# Tuning a minibinder against a four-helix bundle protein

The target is a four-helix bundle protein from the Bacteroidota/Chlorobiota group, possibly one domain of a longer chain.

Target sequence: MEKNNLCERLLKFAVDVILYLRTIKNSIETIDMKRQLVKSSTSSGANYEESQGSPTKPDAKTKIGISLKEMRESNYFLRIFNKLELGDINKNESLVKESVELKLILASIINKL

Starting binder, 68 residues: MSKTLRRLKRILMIVLAIRNNGGKPVPVPPDPDDDLTSEDLVYLADDPELIAHMRRLLRIYARREAAQ

In silico complex, binder last:
Amino acid sequence: MEKNNLCERLLKFAVDVILYLRTIKNSIETIDMKRQLVKSSTSSGANYEESQGSPTKPDAKTKIGISLKEMRESNYFLRIFNKLELGDINKNESLVKESVELKLILASIINKL
Amino acid sequence: MSKTLRRLKRILMIVLAIRNNGGKPVPVPPDPDDDLTSEDLVYLADDPELIAHMRRLLRIYARREAAQ
Repeated sequence: MEKNNLCERLLKFAVDVILYLRTIKNSIETIDMKRQLVKSSTSSGANYEESQGSPTKPDAKTKIGISLKEMRESNYFLRIFNKLELGDINKNESLVKESVELKLILASIINKL
Repeated sequence: MSKTLRRLKRILMIVLAIRNNGGKPVPVPPDPDDDLTSEDLVYLADDPELIAHMRRLLRIYARREAAQ
């Protein structure tokens, strides 16, 4: 699969996070984590897409590094929601799996720069 | 427009409408591809940093599609 596919895959991940999070009731216990997960998932995609237009390899590596950090954070919150058995379990497990795969892809790209 | 980008745009439009309505739910036009309600998205409307991330993502991917 090509790099254009990764940009679309990250966009889909962010949207699917929002669609999953609507299956979790807002409460004092969950609402901040829901916001944080939306922030990290959208930021991961945005930083990767911006890296594709970077003028230099160090600039690209920095942005992809931020993308990876944000995907790790997204994976972390998704695993918390999994442990708490919150929301649609099928959507959660699909997103946990996708976030692991996206972390590995982003890390591989960084190691090749 | 890809299905994913159209969904992001729709989510952002609803969030902005909630924000323009004092943070309260608004009527949401039906869409055959989703069952979104404004209640589902209210928690996003008071977070300007989050809205900025969503707008940035939408702008980035819209430019990408326009270049094709």

The site is a mostly helical surface where the target's nonpolar Leu11, Val15, Ile18 and Val38 lie among its charged Glu8, Arg22, Arg35, Lys39, Glu49 and Glu50. All structures and outcomes here are computed, not measured by experiment.

Each round applies swaps to the running best, initially the starting binder. Swapped residues always belong to the binder, and the partners they touch belong to the target.

## Round 1

In binder helix 3, Met54 grazes target Ile18 and Thr42, Leu57 covers Leu11, Thr42, Gly45 and Ala46, and Tyr61 meets Cys7, Leu11 and Glu49. Does M54N/L57F/Y61R make the association less stable?

Result: Yes, it is predicted to be less stable. Phe57 trades target Thr42 for Glu49, while Arg61 forms salt bridges to Glu8 and Glu49. A rigid ring may fit this patch less well than leucine, but no swap is isolated.

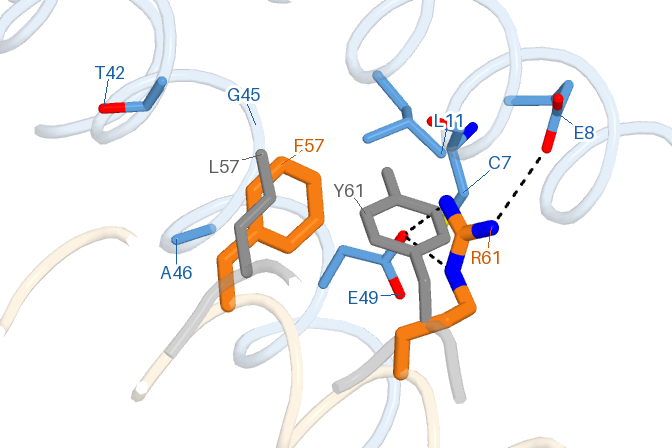
L57F/Y61R beside target Glu8, Leu11, Thr42 and Glu49, with old side chains gray, new ones orange and target residues blue. Dashes in these pictures mark polar contacts in a single prediction; the description keeps to bonds found in a majority of the models.

## Round 2

Thr4 in binder helix 1 hydrogen-bonds to target Glu8, and Tyr43 in helix 2 lies against Asn26, Ile31, Lys34 and Arg35. Would you expect T4I/Y43V to loosen the binder's hold?

Result: Yes, the predicted hold loosens greatly, and no reliable pose emerges. Isoleucine lacks threonine's hydroxyl and valine lacks tyrosine's reach, so either could be responsible.

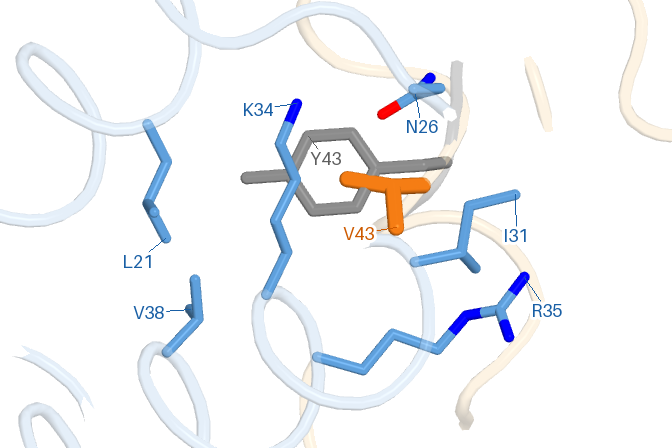
Y43V beside target Asn26, Ile31, Lys34 and Arg35.

## Round 3

In binder helix 2, Glu39 brushes target Asn26 and Asp40 pairs with Arg22. Leu50 in helix 3 rests on Val38 and Lys39. Is E39P/D40L/L50I an improvement over the running best?

Result: No, it is a large predicted step backward, with no dependable placement. Plausible causes include removing the charge facing target Arg22 and constraining the backbone with proline.

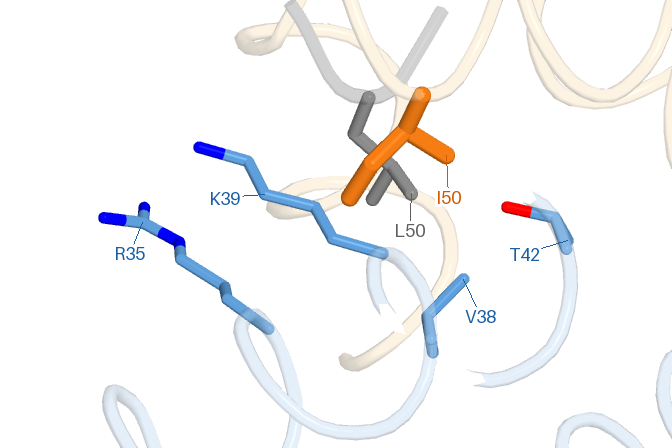
L50I beside target Arg35, Val38, Lys39 and Thr42.

## Round 4

Binder Tyr43 contacts the patch around target Ile31, while Leu50 touches Val38 and Lys39 further along that helix. In your view, does Y43T/L50F leave the target bound more firmly?

Result: No, far less firmly in the prediction, and the pose is uncertain. Small threonine probably cannot fill the ring's space, and Phe50 may add crowding.

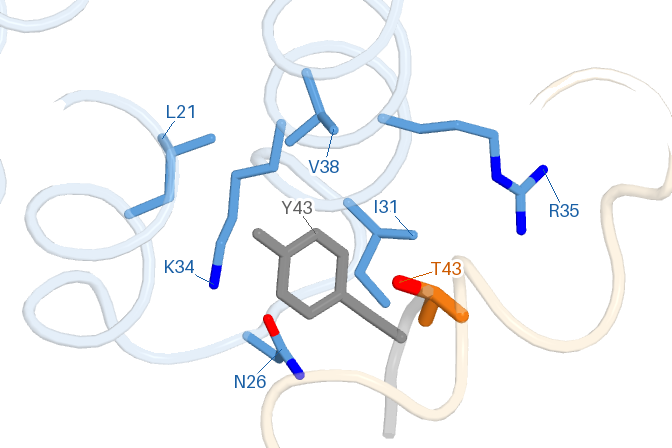
Y43T beside target Asn26, Ile31, Lys34 and Arg35.

## Round 5

In binder helix 1, Leu5 leans on target Leu11 and Ile11 on Ile18. Is L5A/I11E worse at binding than the running best?

Result: No, it is predicted to be better, and both swaps carry forward. Ala5 only skims target Leu11, while Glu11 forms a salt bridge with Arg22. Binder Ser2 and His53 gain hydrogen bonds to Glu8 and Thr42, respectively. Together these polar contacts may outweigh the lost packing.

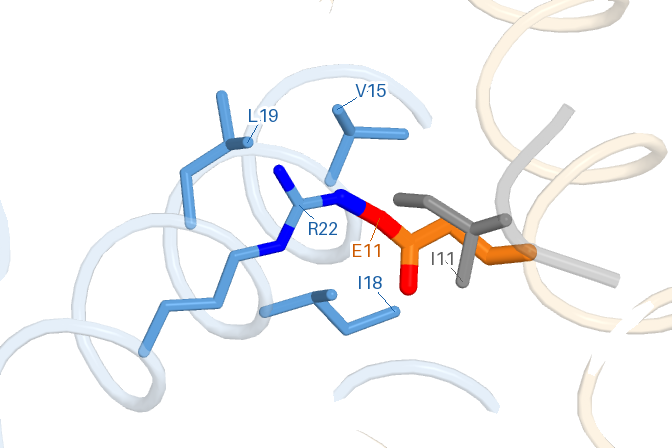
I11E beside target Val15, Ile18, Leu19 and Arg22.

## Round 6

Binder loop residue Asp35 now grazes target Arg22, Tyr43 sits against Ile31 and its neighbors, and Arg56 in helix 3 pairs with Glu50. How would you rate D35E/Y43E/R56K against the running best?

Result: It probably underperforms by a wide margin, and no trustworthy pose is found. Two swaps preserve charge, so suspicion falls on Glu43, a poor substitute for a broad ring, though it is not tested alone.

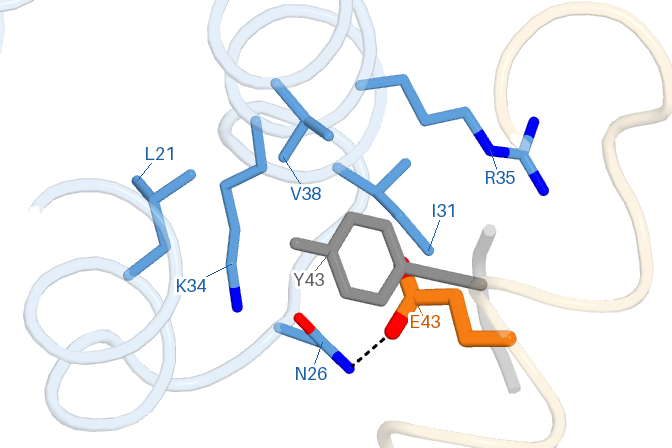
Y43E beside target Ile31, Lys34, Arg35 and Val38.

## Round 7

Binder Glu11 pairs with target Arg22, Leu41 in helix 2 has no consistent partner, and Ile60 in helix 3 touches Ala46 and Glu50. Does E11I/L41F/I60A make the association less stable?

Result: No, predicted stability rises, and this becomes the running best. The restored Ile11 returns to target Ile18, Phe41 spans Ile18 and Arg22, and Ala60 meets Glu49. The new ring may more than repay the lost salt bridge, although the swaps cannot be credited separately.

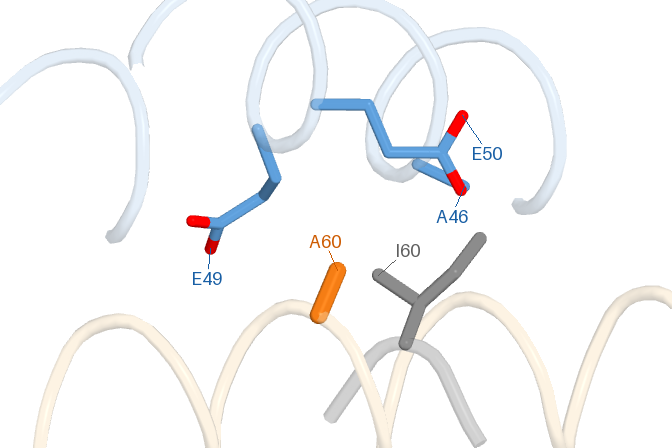
I60A beside target Ala46, Glu49 and Glu50.

## Round 8

Binder Phe41 covers target Ile18 and Arg22, and Leu50 lies along Arg35, Val38 and Lys39. Would you expect F41N/L50Q to loosen the hold?

Result: Yes, the modelled hold loosens sharply. Asn41 scarcely reaches target Ile18, while Gln50 hydrogen-bonds to the Arg35 backbone but leaves Lys39. Polar amides are costly to remove from water and probably replace nonpolar packing poorly here.

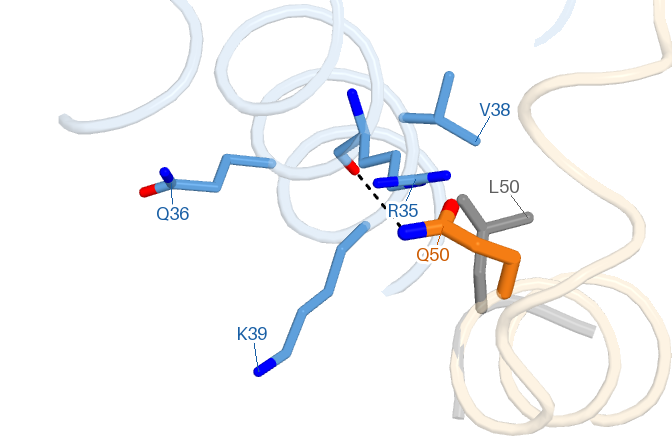
L50Q beside target Arg35, Gln36, Val38 and Lys39.

## Round 9

Binder Leu50 still contacts target Arg35, Val38 and Lys39, and Tyr61 rests on Leu11. Is L50A/Y61A an improvement over the running best?

Result: Yes, a predicted improvement, and both swaps are kept. Ala50 retains target Lys39, and Ala61 only brushes Leu11 and Glu49. Binder Tyr43 gains Val38, while Asp47 settles against Arg35 and Lys39. Small, helix-friendly alanines may let their neighbors seat better.

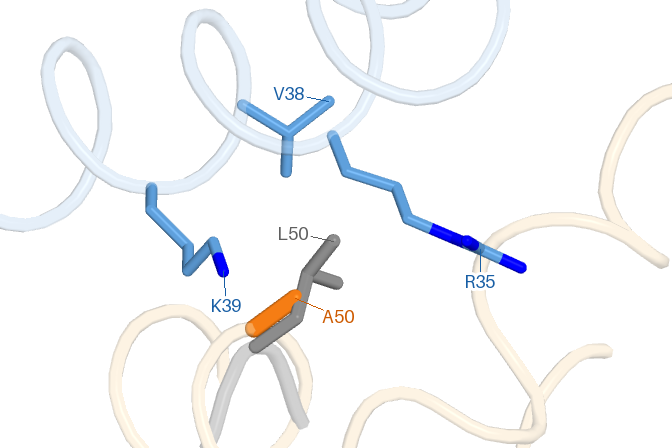
L50A beside target Arg35, Val38 and Lys39.

## Round 10

Binder loop residue Ser2 skims target Glu8 and Leu11, Phe41 covers Ile18 and Arg22, and Ala61 grazes Leu11 and Glu49. Do you think S2W/F41D/A61K leaves the target bound more firmly?

Result: No, predicted binding is much less firm. Trp2 finds no lasting partner. Asp41 pairs with target Arg22 and Lys61 with Glu8, but binder Asp35 and Asp40 lose their bridges to Arg22. The added acid may simply compete with them while sacrificing the ring's packing.

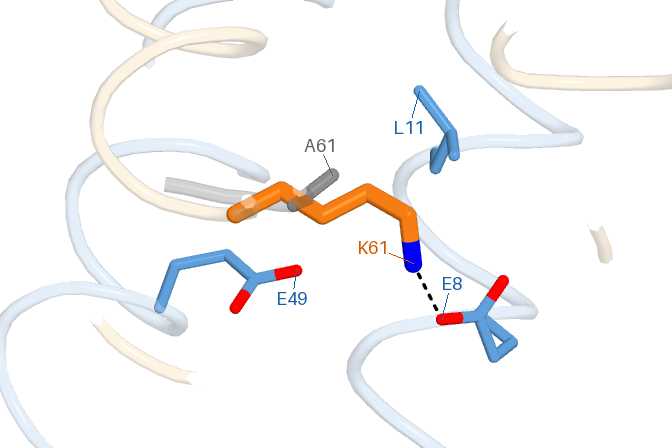
A61K beside target Glu8, Leu11 and Glu49.

## Round 11

Arg7 in binder helix 1 touches target Val15, and Ala50 touches Lys39. Is R7T/A50L worse at binding than the running best?

Result: No, it is predicted to be about equivalent, so the running best stays. Thr7 keeps target Val15. Leu50 regains Arg35 and Val38 as binder Asp47 and Tyr43 lose packing there, which suggests an even exchange.

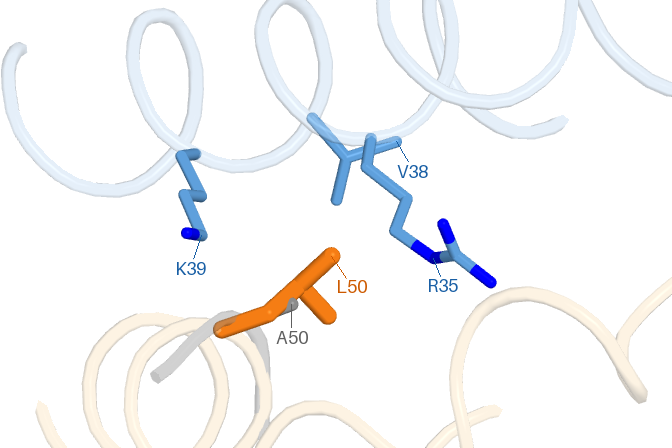
A50L beside target Arg35, Val38 and Lys39.

## Round 12

Binder loop residue Leu36 leans on target Arg22. In helix 2, Phe41 covers Ile18 and Arg22, and Leu44 meets Val38. How does L36F/F41R/L44Q compare with the running best?

Result: It probably underperforms severely. The pose shifts, none of the new side chains keeps a stable contact, and binder Asp35 loses target Arg22. Removing nonpolar surface and putting a positive charge near Arg22 may both contribute.

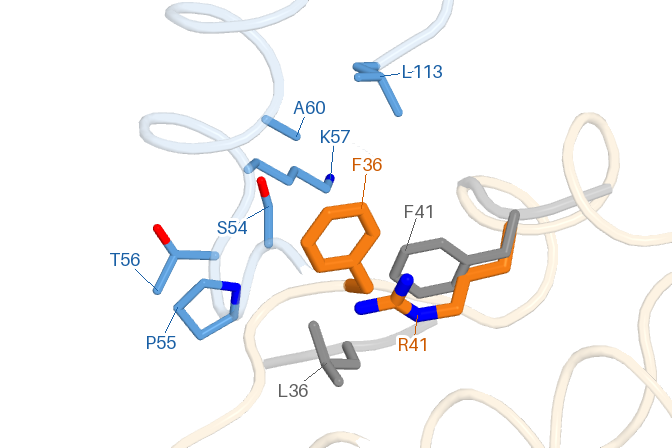
L36F/F41R, with the old binder laid onto the new pose, and target Ser54, Pro55, Thr56 and Lys57.

## Round 13

Binder Ser2 lightly touches target Glu8 and Leu11, and Leu44 rests on Val38. Does S2R/L44R make the association less stable?

Result: Yes, computed stability falls steeply. Arg2 makes no regular contact, Arg44 lies against target Ile18 and Val38, and packing around Lys39 is lost. Burying a charge between nonpolar residues is a likely cost.

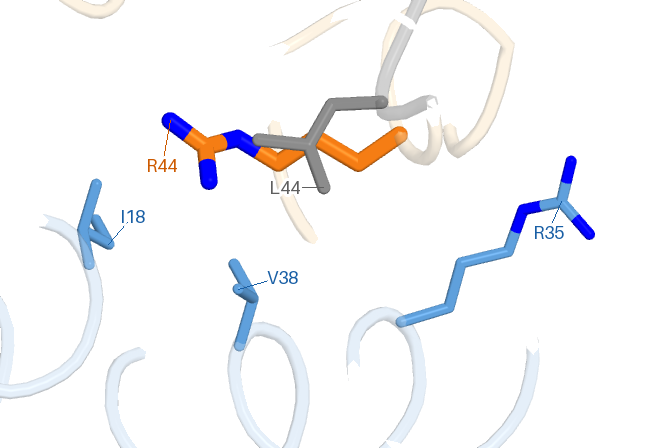
L44R beside target Ile18, Arg35 and Val38.

## Round 14

Binder Ala5 grazes target Leu11, while Arg64 in helix 3 touches Cys7 and pairs with Glu8 and Glu49. Would you expect A5L/R64F to loosen the hold?

Result: No, the predicted hold is essentially unchanged, and neither swap is kept. Leu5 reaches target Leu11, and Phe64 lies against Asn4, Cys7 and Glu49. Added packing may offset the lost salt bridges.

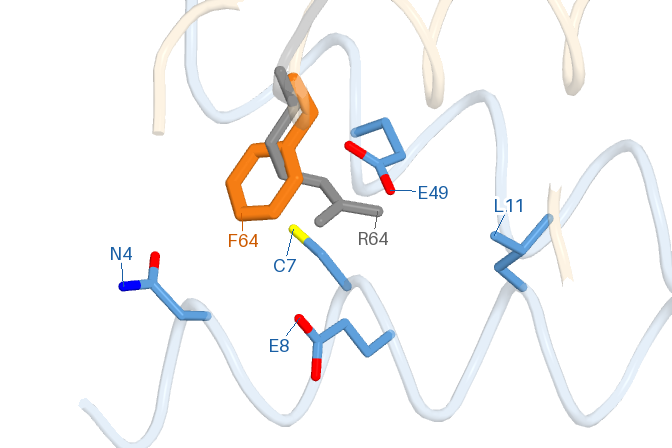
R64F beside target Asn4, Cys7, Glu8 and Glu49.

## Round 15

Binder Ala5 skims target Leu11, and Tyr43 nestles among Asn26, Ile31, Lys34, Arg35 and Val38. Is A5L/Y43W an improvement over the running best?

Result: No, it is predicted to be on par, and the running best stays. Leu5 meets target Leu11, and Trp43 keeps tyrosine's partners and adds Leu21, though binder Phe41 loses Arg22. Tryptophan also keeps the hydrogen bond to Arg35 and appears to be a workable substitute.

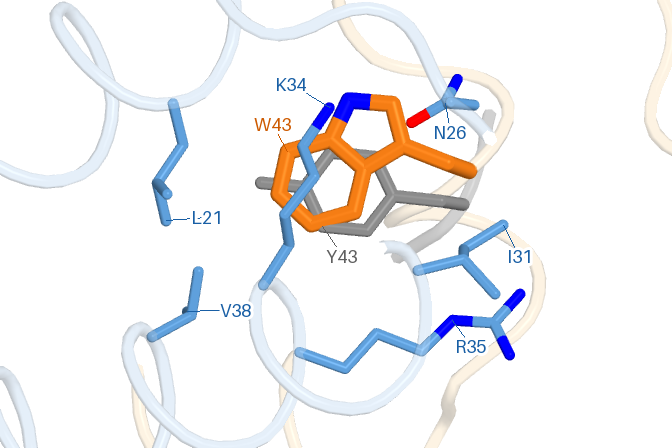
Y43W beside target Leu21, Asn26, Ile31 and Arg35.

## Round 16

Binder Tyr43 occupies that same patch, Ala50 touches target Lys39, and Ala61 brushes Leu11 and Glu49. In your view, does Y43F/A50L/A61Y leave the target bound more firmly?

Result: No, less firmly in the prediction. Leu50 adds target Arg35 and Val38, and Tyr61 rests on Leu11. Phe43 keeps the backbone hydrogen bond but loses packing against Asn26 and Arg35, while binder Leu36 and Phe41 slip off Arg22. The missing hydroxyl, the restored bulk in helix 3, or both may be responsible.

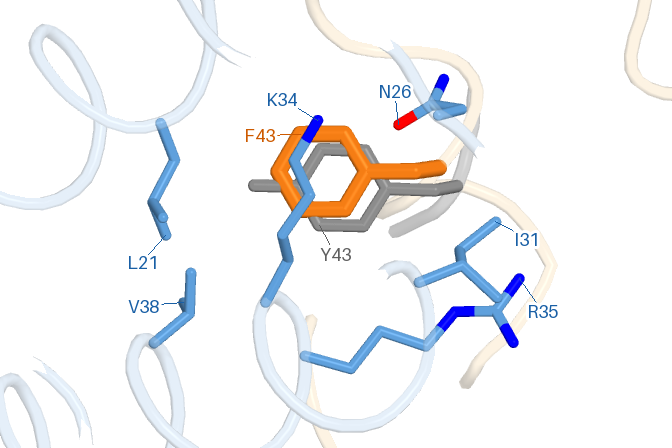
Y43F beside target Asn26, Ile31, Arg35 and Val38.

## The overall best

The round 9 design ranks highest and is predicted to bind far better than the start, from which it differs by L5A/L41F/L50A/I60A/Y61A.

Final sequence: MSKTARRLKRILMIVLAIRNNGGKPVPVPPDPDDDLTSEDFVYLADDPEAIAHMRRLLRAAARREAAQ

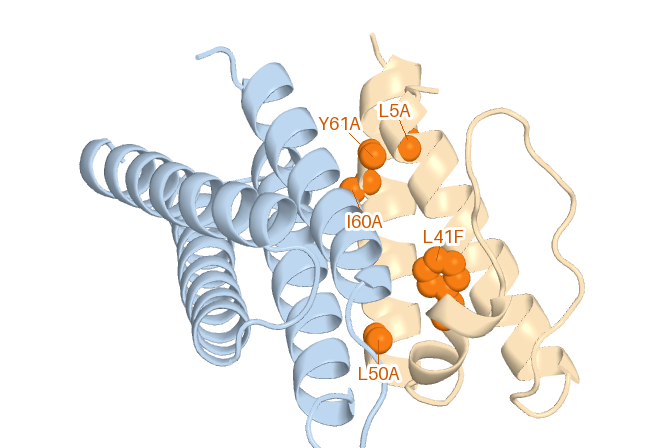
The final complex, with the target pale blue, the binder pale orange and side chains that differ from the start as orange spheres.

## What this target wants from a binder

Because every round combines swaps, preferences at single positions are inferences. The predictions most clearly favor a hydrophobic face on binder helix 2: tyrosine or tryptophan at 43 against the target's Ile31 patch, phenylalanine at 41 over Ile18 and Arg22, and leucine at 44 on Val38. Binder acids flank this face, with Asp35 and Asp40 pairing with target Arg22, Asp46 with Arg35, and Asp47 and Glu49 with Lys39.

Binder Thr4, Leu8 and Ile11 cover the target's strip from Leu11 to Ile18, and Leu57 sits over Gly45 and Ala46. The favored design has alanine at binder positions 5, 50, 60 and 61, although leucine appears acceptable at 5 and 50, as do threonine at 7 and phenylalanine at 64.

The predictions disfavor variants with small or acidic residues at binder position 43, polar or charged residues at 41 or 44, or no acid at 40. They reward preserving the packing of helix 2 over adding salt bridges at its expense.